The target is a colicin D immunity protein domain-containing protein from Chloroflexota, and the sequence here may be just one domain of it. The site spans helices and an adjoining loop, mixing aromatic side chains with acidic ones.

Target sequence: MVAEQIDERLSGALTNEALAAWAFDRFYDVELGLARFEEGAAARIADVLDALMFSDYEAFRLNEEELRRLAALLRMP

Starting antibody Fv: VH: QVQLQQWGAGLLKPSETLSLTCAVYGGYFSFNIWSWIRQPPGKGLEWIGEIKSNGRTNYNPSLKSRVTMSVDTSKNQFSLKVSSVTAADTAVYFCARMPSRGRDLDVWGKGTTVTVSS VL: QSVLTQPPSASGTPGQRVSISCSGSSSNIGANPVWWYQQLPGTAPKLLIFENNERPSGVPDRFSGSKSGTSASLAISGLRSEDEADYYCAATDSSTYTTVFGTGTKVTVL

The two are predicted to dock like this:
């Protein structure tokens, strides 16, 4: 799910702004109590969402190599 | 109800390094951008810079050569160092939060007065 | 870094309207939202207006903001003695991706 959104950004099907907005919405679900970031894969998902939700902010923009690393992190067992 | 508590040395001599710490309570340390702002006596606000929980920073260009920020995620803390201080660095220093995708600074620490002797 | 220009002071009597201008450039106010901060003596700044004209919860509707071109304005209607404070505008500067503050305006209630 998150990794697929990163793949869409890397392919050019998704803009930086759209990826960041999508990531914020996933975090907002946690803030509302609809989901949690606690441990294991959930902790990695939270770290990736944190990086993505600010990535349309030029000072924190992610390049292609960084995006590929985040997608690979999410696919680790 | 995020709260910020800040501390550090208040009296320095010229050429010393200013070091301040801000601890975050009542919210996530990630998903925010953490900032330092200063205010010289009787003067306006000056933005120093910002840091994310992953350690990435963005500094005011006029201060960049002397400024270092860091995080300690195990303690939910972020820190400011300003090297080679002079009397011009005398100010009240504030830490503050930039929430989510907003760019406003909505929660502020109470300030730490730093005086550099002449 | 750009500096946002404000008048150094403004004043009024209770019940009057006071306006504070904030002048910037195309790279800051012209391209980005404006915030306003209220700073009571001896305290940290408090967010008063964000996104040009939005009020955080707890900020009375007698505080209002506007933006046109490269300038912004804060208005205080129904001025009260507790409004005596320093007021700062702020914006992101897109040329440096930094936060720039206004020079500050001291509001005095006569």
């Amino acid at each position: 799910m998150v990794a697929e959104q990163i793949d869409e950004r890397l392919s050019g099907a998704l803009t930086n702004e759209a990826l960041a907005a999508w990531a914020f919405d996933r975090f907002y679900d946690v803030e509302l109590g609809l989901a949690r970031f606690e441990e294991g894969a959930a902790a990695r998902i939270a770290d990736v969402l944190d990086a993505l939700m600010f990535s349309d902010y030029e000072a924190f923009r992610l390049n292609e190599e960084e995006l590929r690393r985040l997608a690979a992190l999410l696919r680790m067992p | 109800q995020v709260q910020l508590q800040q501390w550090g040395a208040g009296l320095l001599k010229p050429s010393e390094t200013l070091s301040l710490t801000c601890a975050v309570y009542g919210g996530y340390f990630s998903f925010n951008i953490w900032s330092w702002i200063r205010q010289p006596p009787g003067k306006g606000l000056e933005w120093i810079g910002e840091i994310k929980s992953n350690g990435r920073t963005n500094y005011n260009p006029s201060l960049k050569s002397r400024v270092t920020m860091s995080v300690d995620t195990s303690k939910n803390q972020f820190s400011l160092k300003v090297s080679s201080v002079t009397a011009a660095d005398t100010a009240v220093y504030f830490c503050a939060r930039m929430p989510s995708r907003g760019r406003d600074l909505d929660v502020w620490g109470k300030g730490t007065t730093v005086t550099v002797s002449s | 870094q750009s500096v946002l220009t404000q008048p150094p002071s403004a004043s009024g009597t209770p019940g009057q309207r006071v306006s504070i201008s904030c002048s910037g450039s195309s790279s800051n106010i012209g391209a980005n939202p404006v915030w306003w901060y209220q700073q009571l003596p001896g305290t940290a700044p408090k967010l008063l207006i964000f996104e040009n004209n939005e009020r955080p919860s707890g900020v009375p509707d007698r505080f209002s903001g506007s933006k046109s071109g490269t300038s912004a304005s804060l208005a205080i209607s129904g001025l009260r003695s507790e409004d005596e404070a320093d007021y700062y505008c702020a914006a992101t500067d897109s040329s440096t991706y930094t936060t720039v503050f206004g020079t500050g305006t001291k509001v005095t209630v006569l």

All structures and binding changes here come from computational prediction, not lab measurement. Numbering runs sequentially along each chain rather than following an antibody scheme. Antibody residues are marked VH or VL, and unmarked residues belong to the target.

## Variant 1: VH S30R, R101Y, R103W

The predicted outcome of VH S30R, VH R101Y and VH R103W is a loss of affinity. In the starting design, VH S30 in CDR-H1 rests against D50. In CDR-H3, VH R101 touches A20 and F24, hydrogen bonds to the M53 backbone and forms a salt bridge with D56, while VH R103 lies against Y57.

The variant cannot be placed reliably, so its contacts are unknown. Removing two positive charges near an acidic loop is a plausible cost. The starting design remains the baseline.

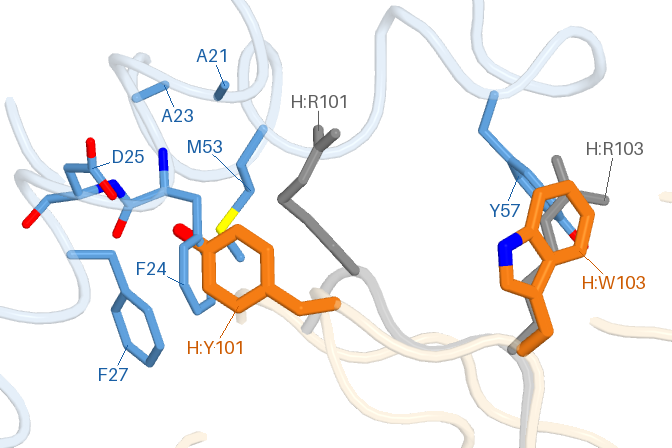
VH R101Y and VH R103W are overlaid on the earlier pose near target F24, M53 and Y57, with old side chains gray, new ones orange and target residues blue. Dashes in these pictures mark polar contacts in a single prediction; the text counts only contacts that most of the models share.

## Variant 2: VH I33M

Assessed against the target, VH I33M gives a predicted loss in affinity. VH I33 sits against F54 and F60, and the model finds no dependable arrangement with methionine. A compact, branched side chain may suit these rings better than a long, flexible one, and the baseline keeps isoleucine.

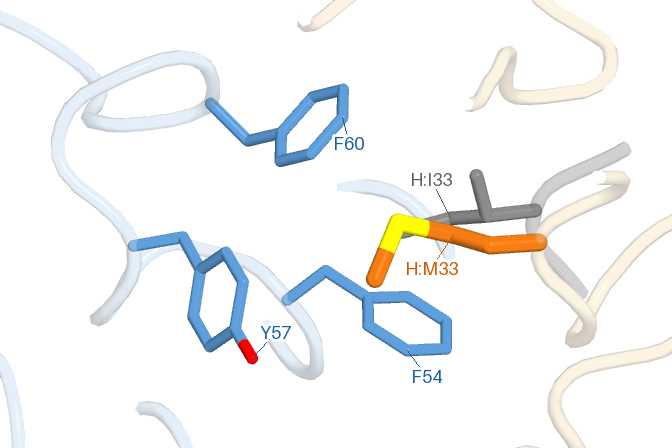
VH I33M is shown with target F54, Y57 and F60.

## Variant 3: VL T92Y

For predicted binding, VL T92Y is beneficial. Neither threonine nor tyrosine holds a consistent target contact at this CDR-L3 position in this comparison, so the contacts don't explain the gain. The mutation joins the baseline.

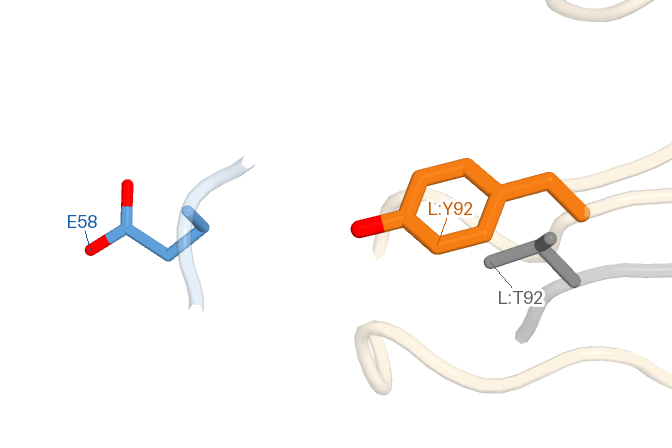
VL T92Y is shown with target E58.

## Variant 4: VH F31M, I33L, N58P

With VH F31M, VH I33L and VH N58P, the prediction is a large loss of affinity. In the baseline, VH F31 contacts F27, A46, D50 and M53, and its backbone hydrogen bonds to D50. VH I33 meets F54, Y57 and F60, and VH N58 touches A59.

No trustworthy pose emerges. Losing a ring, reshaping a hydrophobic contact and constraining CDR-H2 with proline could each contribute. None is kept.

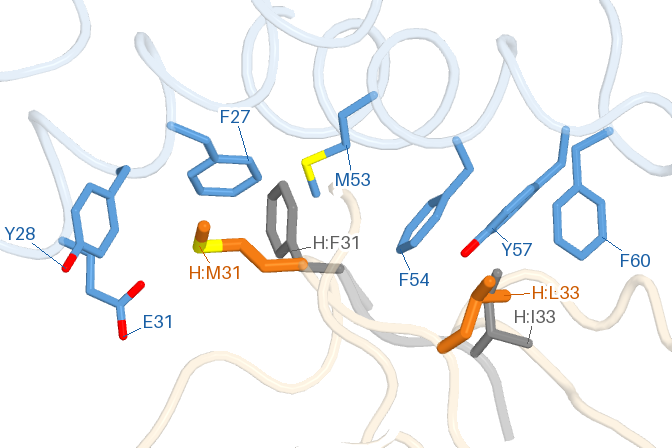
VH F31M and VH I33L are shown with target F27, M53, F54, Y57 and F60.

## Variant 5: VH S53L

Modelled against the target, VH S53L shows a loss in affinity. The CDR-H2 serine hydrogen bonds to D50, whereas leucine only grazes it. VH E50 and VL Y92 gain contacts with Y57, but these apparently fail to make up for the missing hydroxyl. The baseline is unchanged.

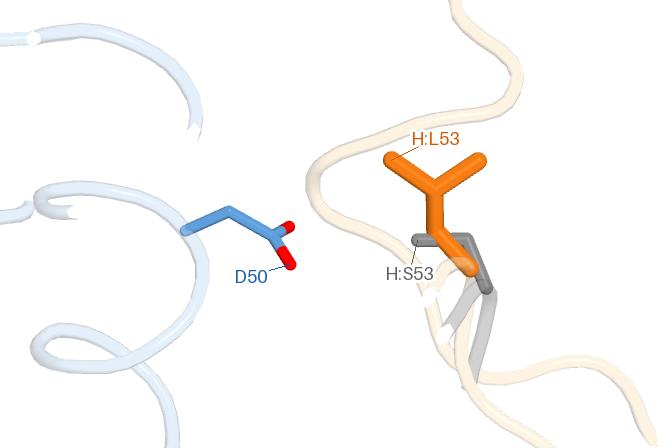
VH S53L is shown beside target D50.

## Variant 6: VH K52L, S100A

For computed binding, VH K52L with VH S100A is beneficial. VH K52 contacts only F60 in the baseline, while leucine reaches both F54 and F60. VH S100 merely brushes F24, F54 and Y57, while alanine settles against F24 and F54. Both mutations put nonpolar groups against aromatic rings, a likely reason for the gain, though their shares can't be separated.

CDR-H1 also shifts. VH Y28 moves from F27 to the target's Y28, and VH F31 gains F24 and target Y28 while giving up A46 and its backbone bond to D50. Both mutations carry forward.

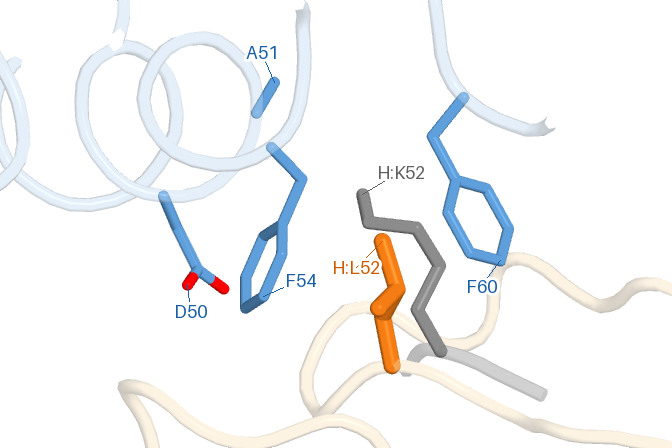
VH K52L is shown with target D50, A51, F54 and F60.

## Variant 7: VH N58H, R103G

The expected result of VH N58H plus VH R103G is a large loss of affinity. VH N58 touches A59 and F60, but histidine keeps only A59. VH R103 lies against Y57 and hydrogen bonds to the D56 backbone, and glycine does neither. VH Y28 also loses its contacts with target Y28 and E31.

Glycine may additionally loosen CDR-H3, but neither mutation is tested alone. Both are dropped.

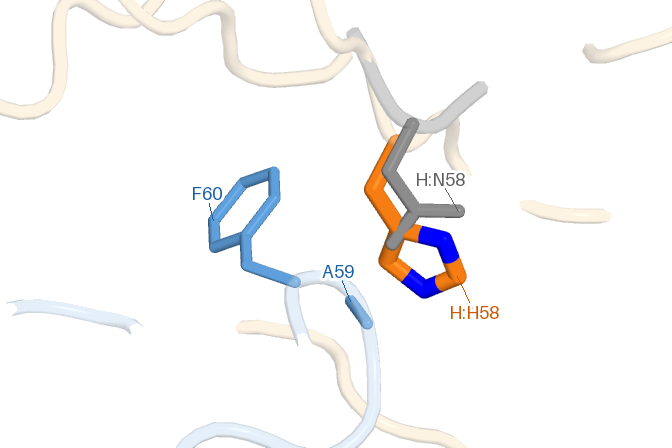
VH N58H is shown with target A59 and F60.

## Variant 8: VH A100S, VL Y97I

Evaluated against the target, VH A100S with VL Y97I gives a predicted loss in affinity. VH position 100 still meets F24 and F54, and VL position 97 still meets E58 and A59. Elsewhere, hydrogen bonds to Y57 and E58 appear, and VH Y28 leaves target Y28.

These contacts offer no clear explanation, although returning a hydroxyl to a spot beside two phenylalanines may be unfavorable. The baseline stands.

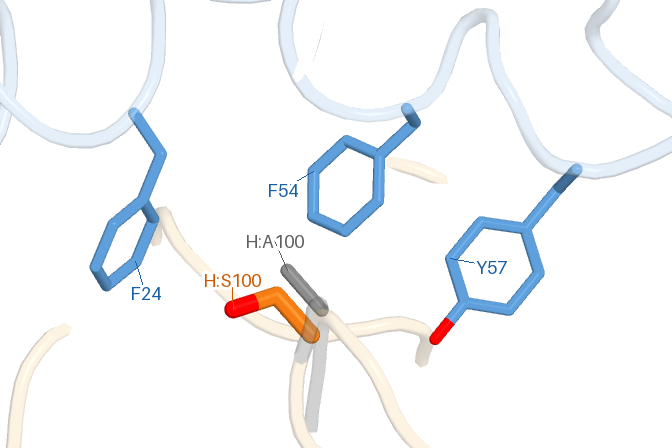
VH A100S is shown with target F24, F54 and Y57.

## Variant 9: VH S53L, VL Y92H, VL Y97I

Predicted binding benefits from VH S53L, VL Y92H and VL Y97I together. VL Y92 rests against Y57 and E58 in the current baseline, and histidine keeps Y57 while hydrogen bonding to E58. VL I97 retains the E58 and A59 contacts, and VH L53 again trades a hydrogen bond to D50 for a glancing touch. VH R101 gains a bond to the M53 backbone and loses contact with A21.

Histidine is a tempting explanation, since the other two mutations appeared in losing variants. However, it is not isolated here, and the backgrounds differ. All three enter the baseline.

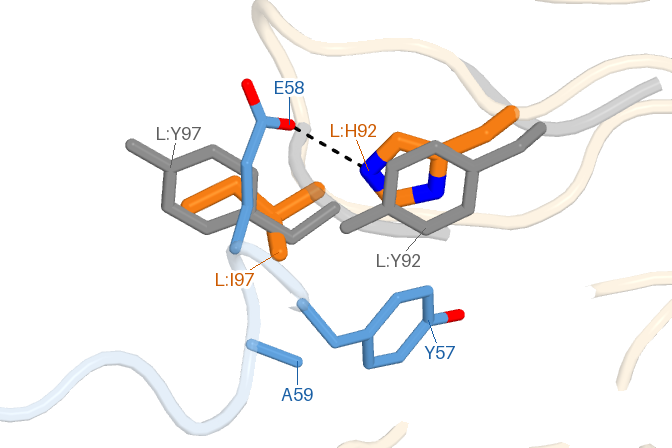
VL Y92H and VL Y97I are shown with target Y57, E58 and A59.

## Variant 10: VH R101E

For VH R101E, the predicted outcome is a loss of affinity. Glutamate still lies against F24 but loses the D56 salt bridge and the hydrogen bond to the M53 backbone. That fits the chemistry, since a carboxylate repels aspartate and cannot donate to a backbone carbonyl.

VH R103 picks up the M53 bond but leaves Y57, and VL H92 loses its bond to E58. Arginine stays.

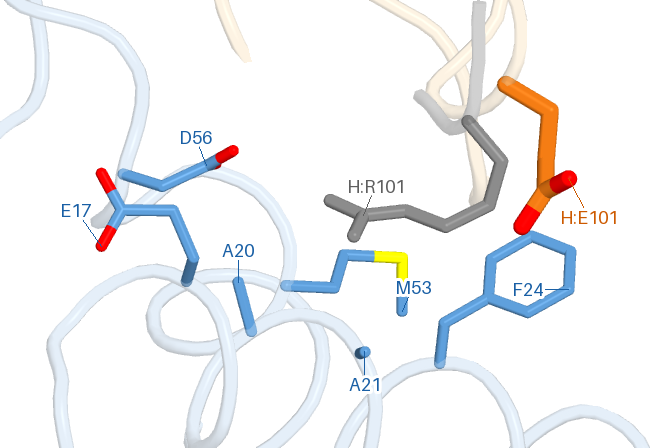
VH R101E is shown with target F24, M53 and D56.

## Variant 11: VH A100I

Modelled with the target, VH A100I gives a loss in affinity. Isoleucine touches F24 and F54 just as alanine does, and VH N54 gains a hydrogen bond to D50, so the contacts alone don't account for it. Space beside those rings may be too tight for a branched side chain. Alanine is retained.

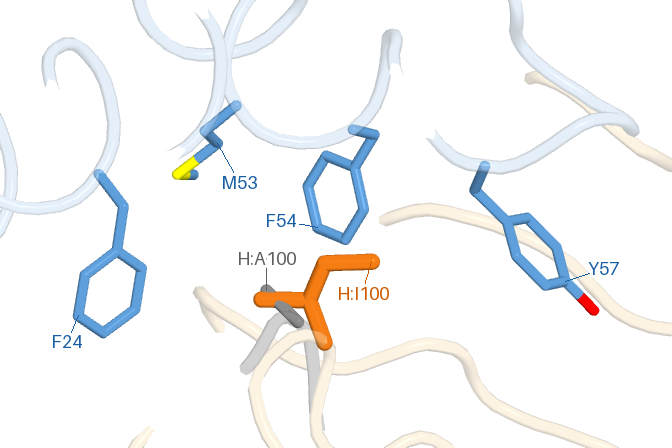
VH A100I is shown with target F24, M53, F54 and Y57.

## Variant 12: VH L52I, M98V

For predicted binding, VH L52I with VH M98V is harmful. VH I52 keeps leucine's partners, F54 and F60, and VH position 98 only skims Y57 with either residue. VH R101 gains A21, but VH N58 loses F60 and VH Y28 loses target Y28.

Both new residues branch close to the backbone, which might subtly disturb the loops. Neither is adopted.

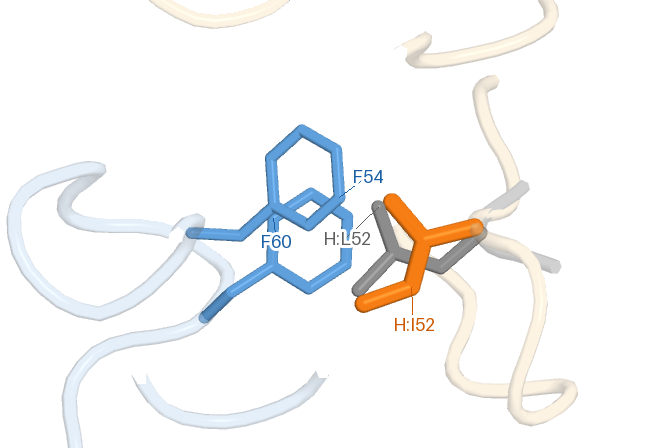
VH L52I is shown with target F54 and F60.

## Variant 13: VH L52K, R56K, R101K

The computed outcome of VH L52K, VH R56K and VH R101K is a loss of affinity. VH K52 keeps F54 and F60 and adds a salt bridge to D50, while VH K56 preserves the F60 contact. VH K101 holds on to F24 but loses both M53 and D56.

This suggests that VH position 101 needs arginine's reach and multiple hydrogen bond donors as well as its charge, although the other mutations may contribute. The baseline is unchanged.

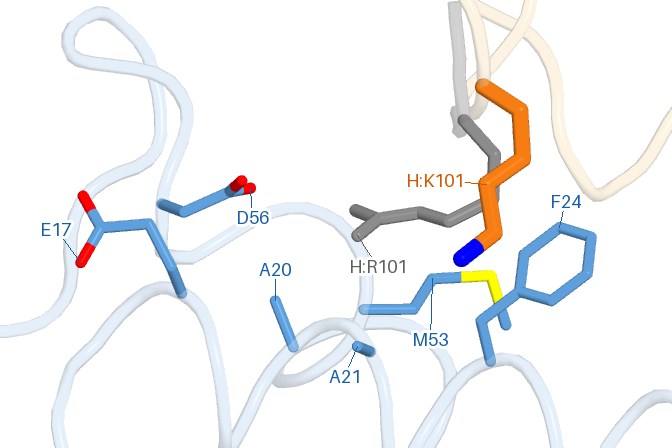
VH R101K is shown with target F24, M53 and D56.

## Variant 14: VH Y28S, VH R101E, VL H92Y

Set against the target, VH Y28S, VH R101E and VL H92Y give a predicted loss in affinity. VH S28 no longer reaches target Y28 and E31, and VH E101 again keeps only F24. VL Y92 replaces histidine's Y57 contact and E58 hydrogen bond with faint contacts to E58 and A59. VL S94 and VL I97 also let go of E58.

VH R101E is already unfavorable alone, so the cost of the other two is uncertain. None carries forward.

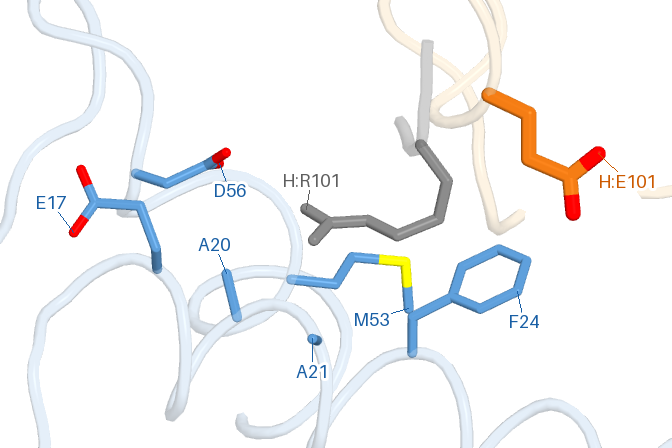
VH R101E is shown with target A20, F24, M53 and D56.

## Variant 15: VH Y28W, I33V, R101S

For modelled binding, combining VH Y28W, VH I33V and VH R101S is very harmful. VH W28 preserves the contacts with target Y28 and E31. The shorter VH V33 keeps F54 and F60 but loses Y57, and VH S101 holds none of arginine's contacts. Shortening two central side chains probably explains much of the drop, and the variant is discarded.

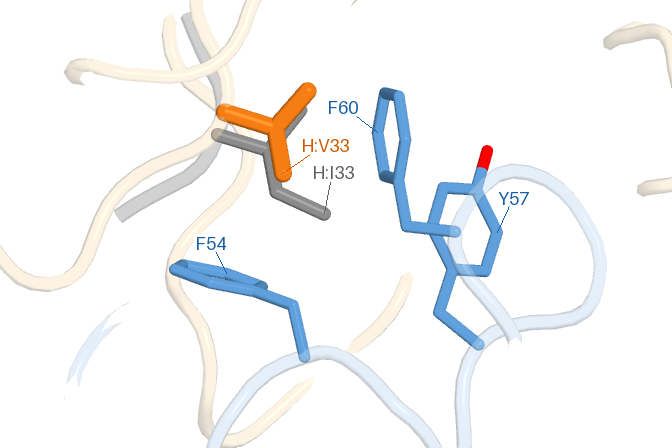
VH I33V is shown with target F54, Y57 and F60.

## What the predictions favor

The best design is variant 9, which differs from the start by VH K52L, VH S53L, VH S100A, VL T92H and VL Y97I. Its predicted binding is far better than the starting design's, with moderate confidence in the modelled interface.

Final sequence: VH: QVQLQQWGAGLLKPSETLSLTCAVYGGYFSFNIWSWIRQPPGKGLEWIGEILLNGRTNYNPSLKSRVTMSVDTSKNQFSLKVSSVTAADTAVYFCARMPARGRDLDVWGKGTTVTVSS VL: QSVLTQPPSASGTPGQRVSISCSGSSSNIGANPVWWYQQLPGTAPKLLIFENNERPSGVPDRFSGSKSGTSASLAISGLRSEDEADYYCAAHDSSTITTVFGTGTKVTVL

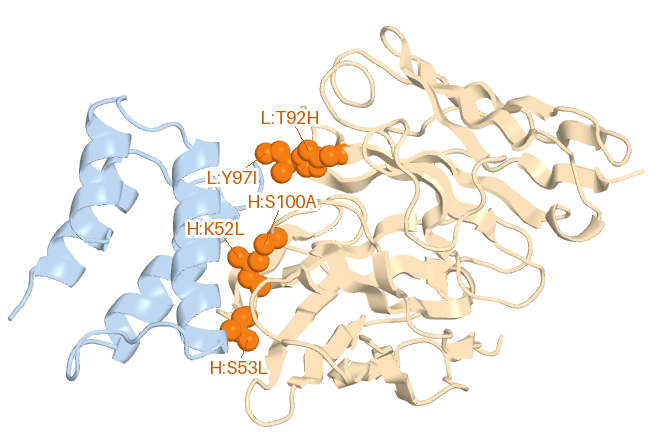
The final complex is shown with the target pale blue, the antibody pale orange and the side chains that differ from the start as orange spheres.

The predictions favor closely fitting hydrophobic residues over the target's F24, F54, Y57 and F60: isoleucine at VH 33, leucine at VH 52 and a small alanine at VH 100. Aromatic VH Y28 and VH F31 cover the neighboring helix around target Y28 and E31, though neither is tested alone.

At the acidic loop, they favor hydrogen bond donors. VH R101 has the strongest support, engaging D56 and the M53 backbone. VH R103 also pairs with D56, while VL H92 and VL S94 bond to E58.

They disfavor methionine at VH 33, extra bulk at VH 100 and negative charge at VH 101. Every variant that replaces VH R101 or VH R103 loses predicted affinity, even the one that conserves the charge with lysine.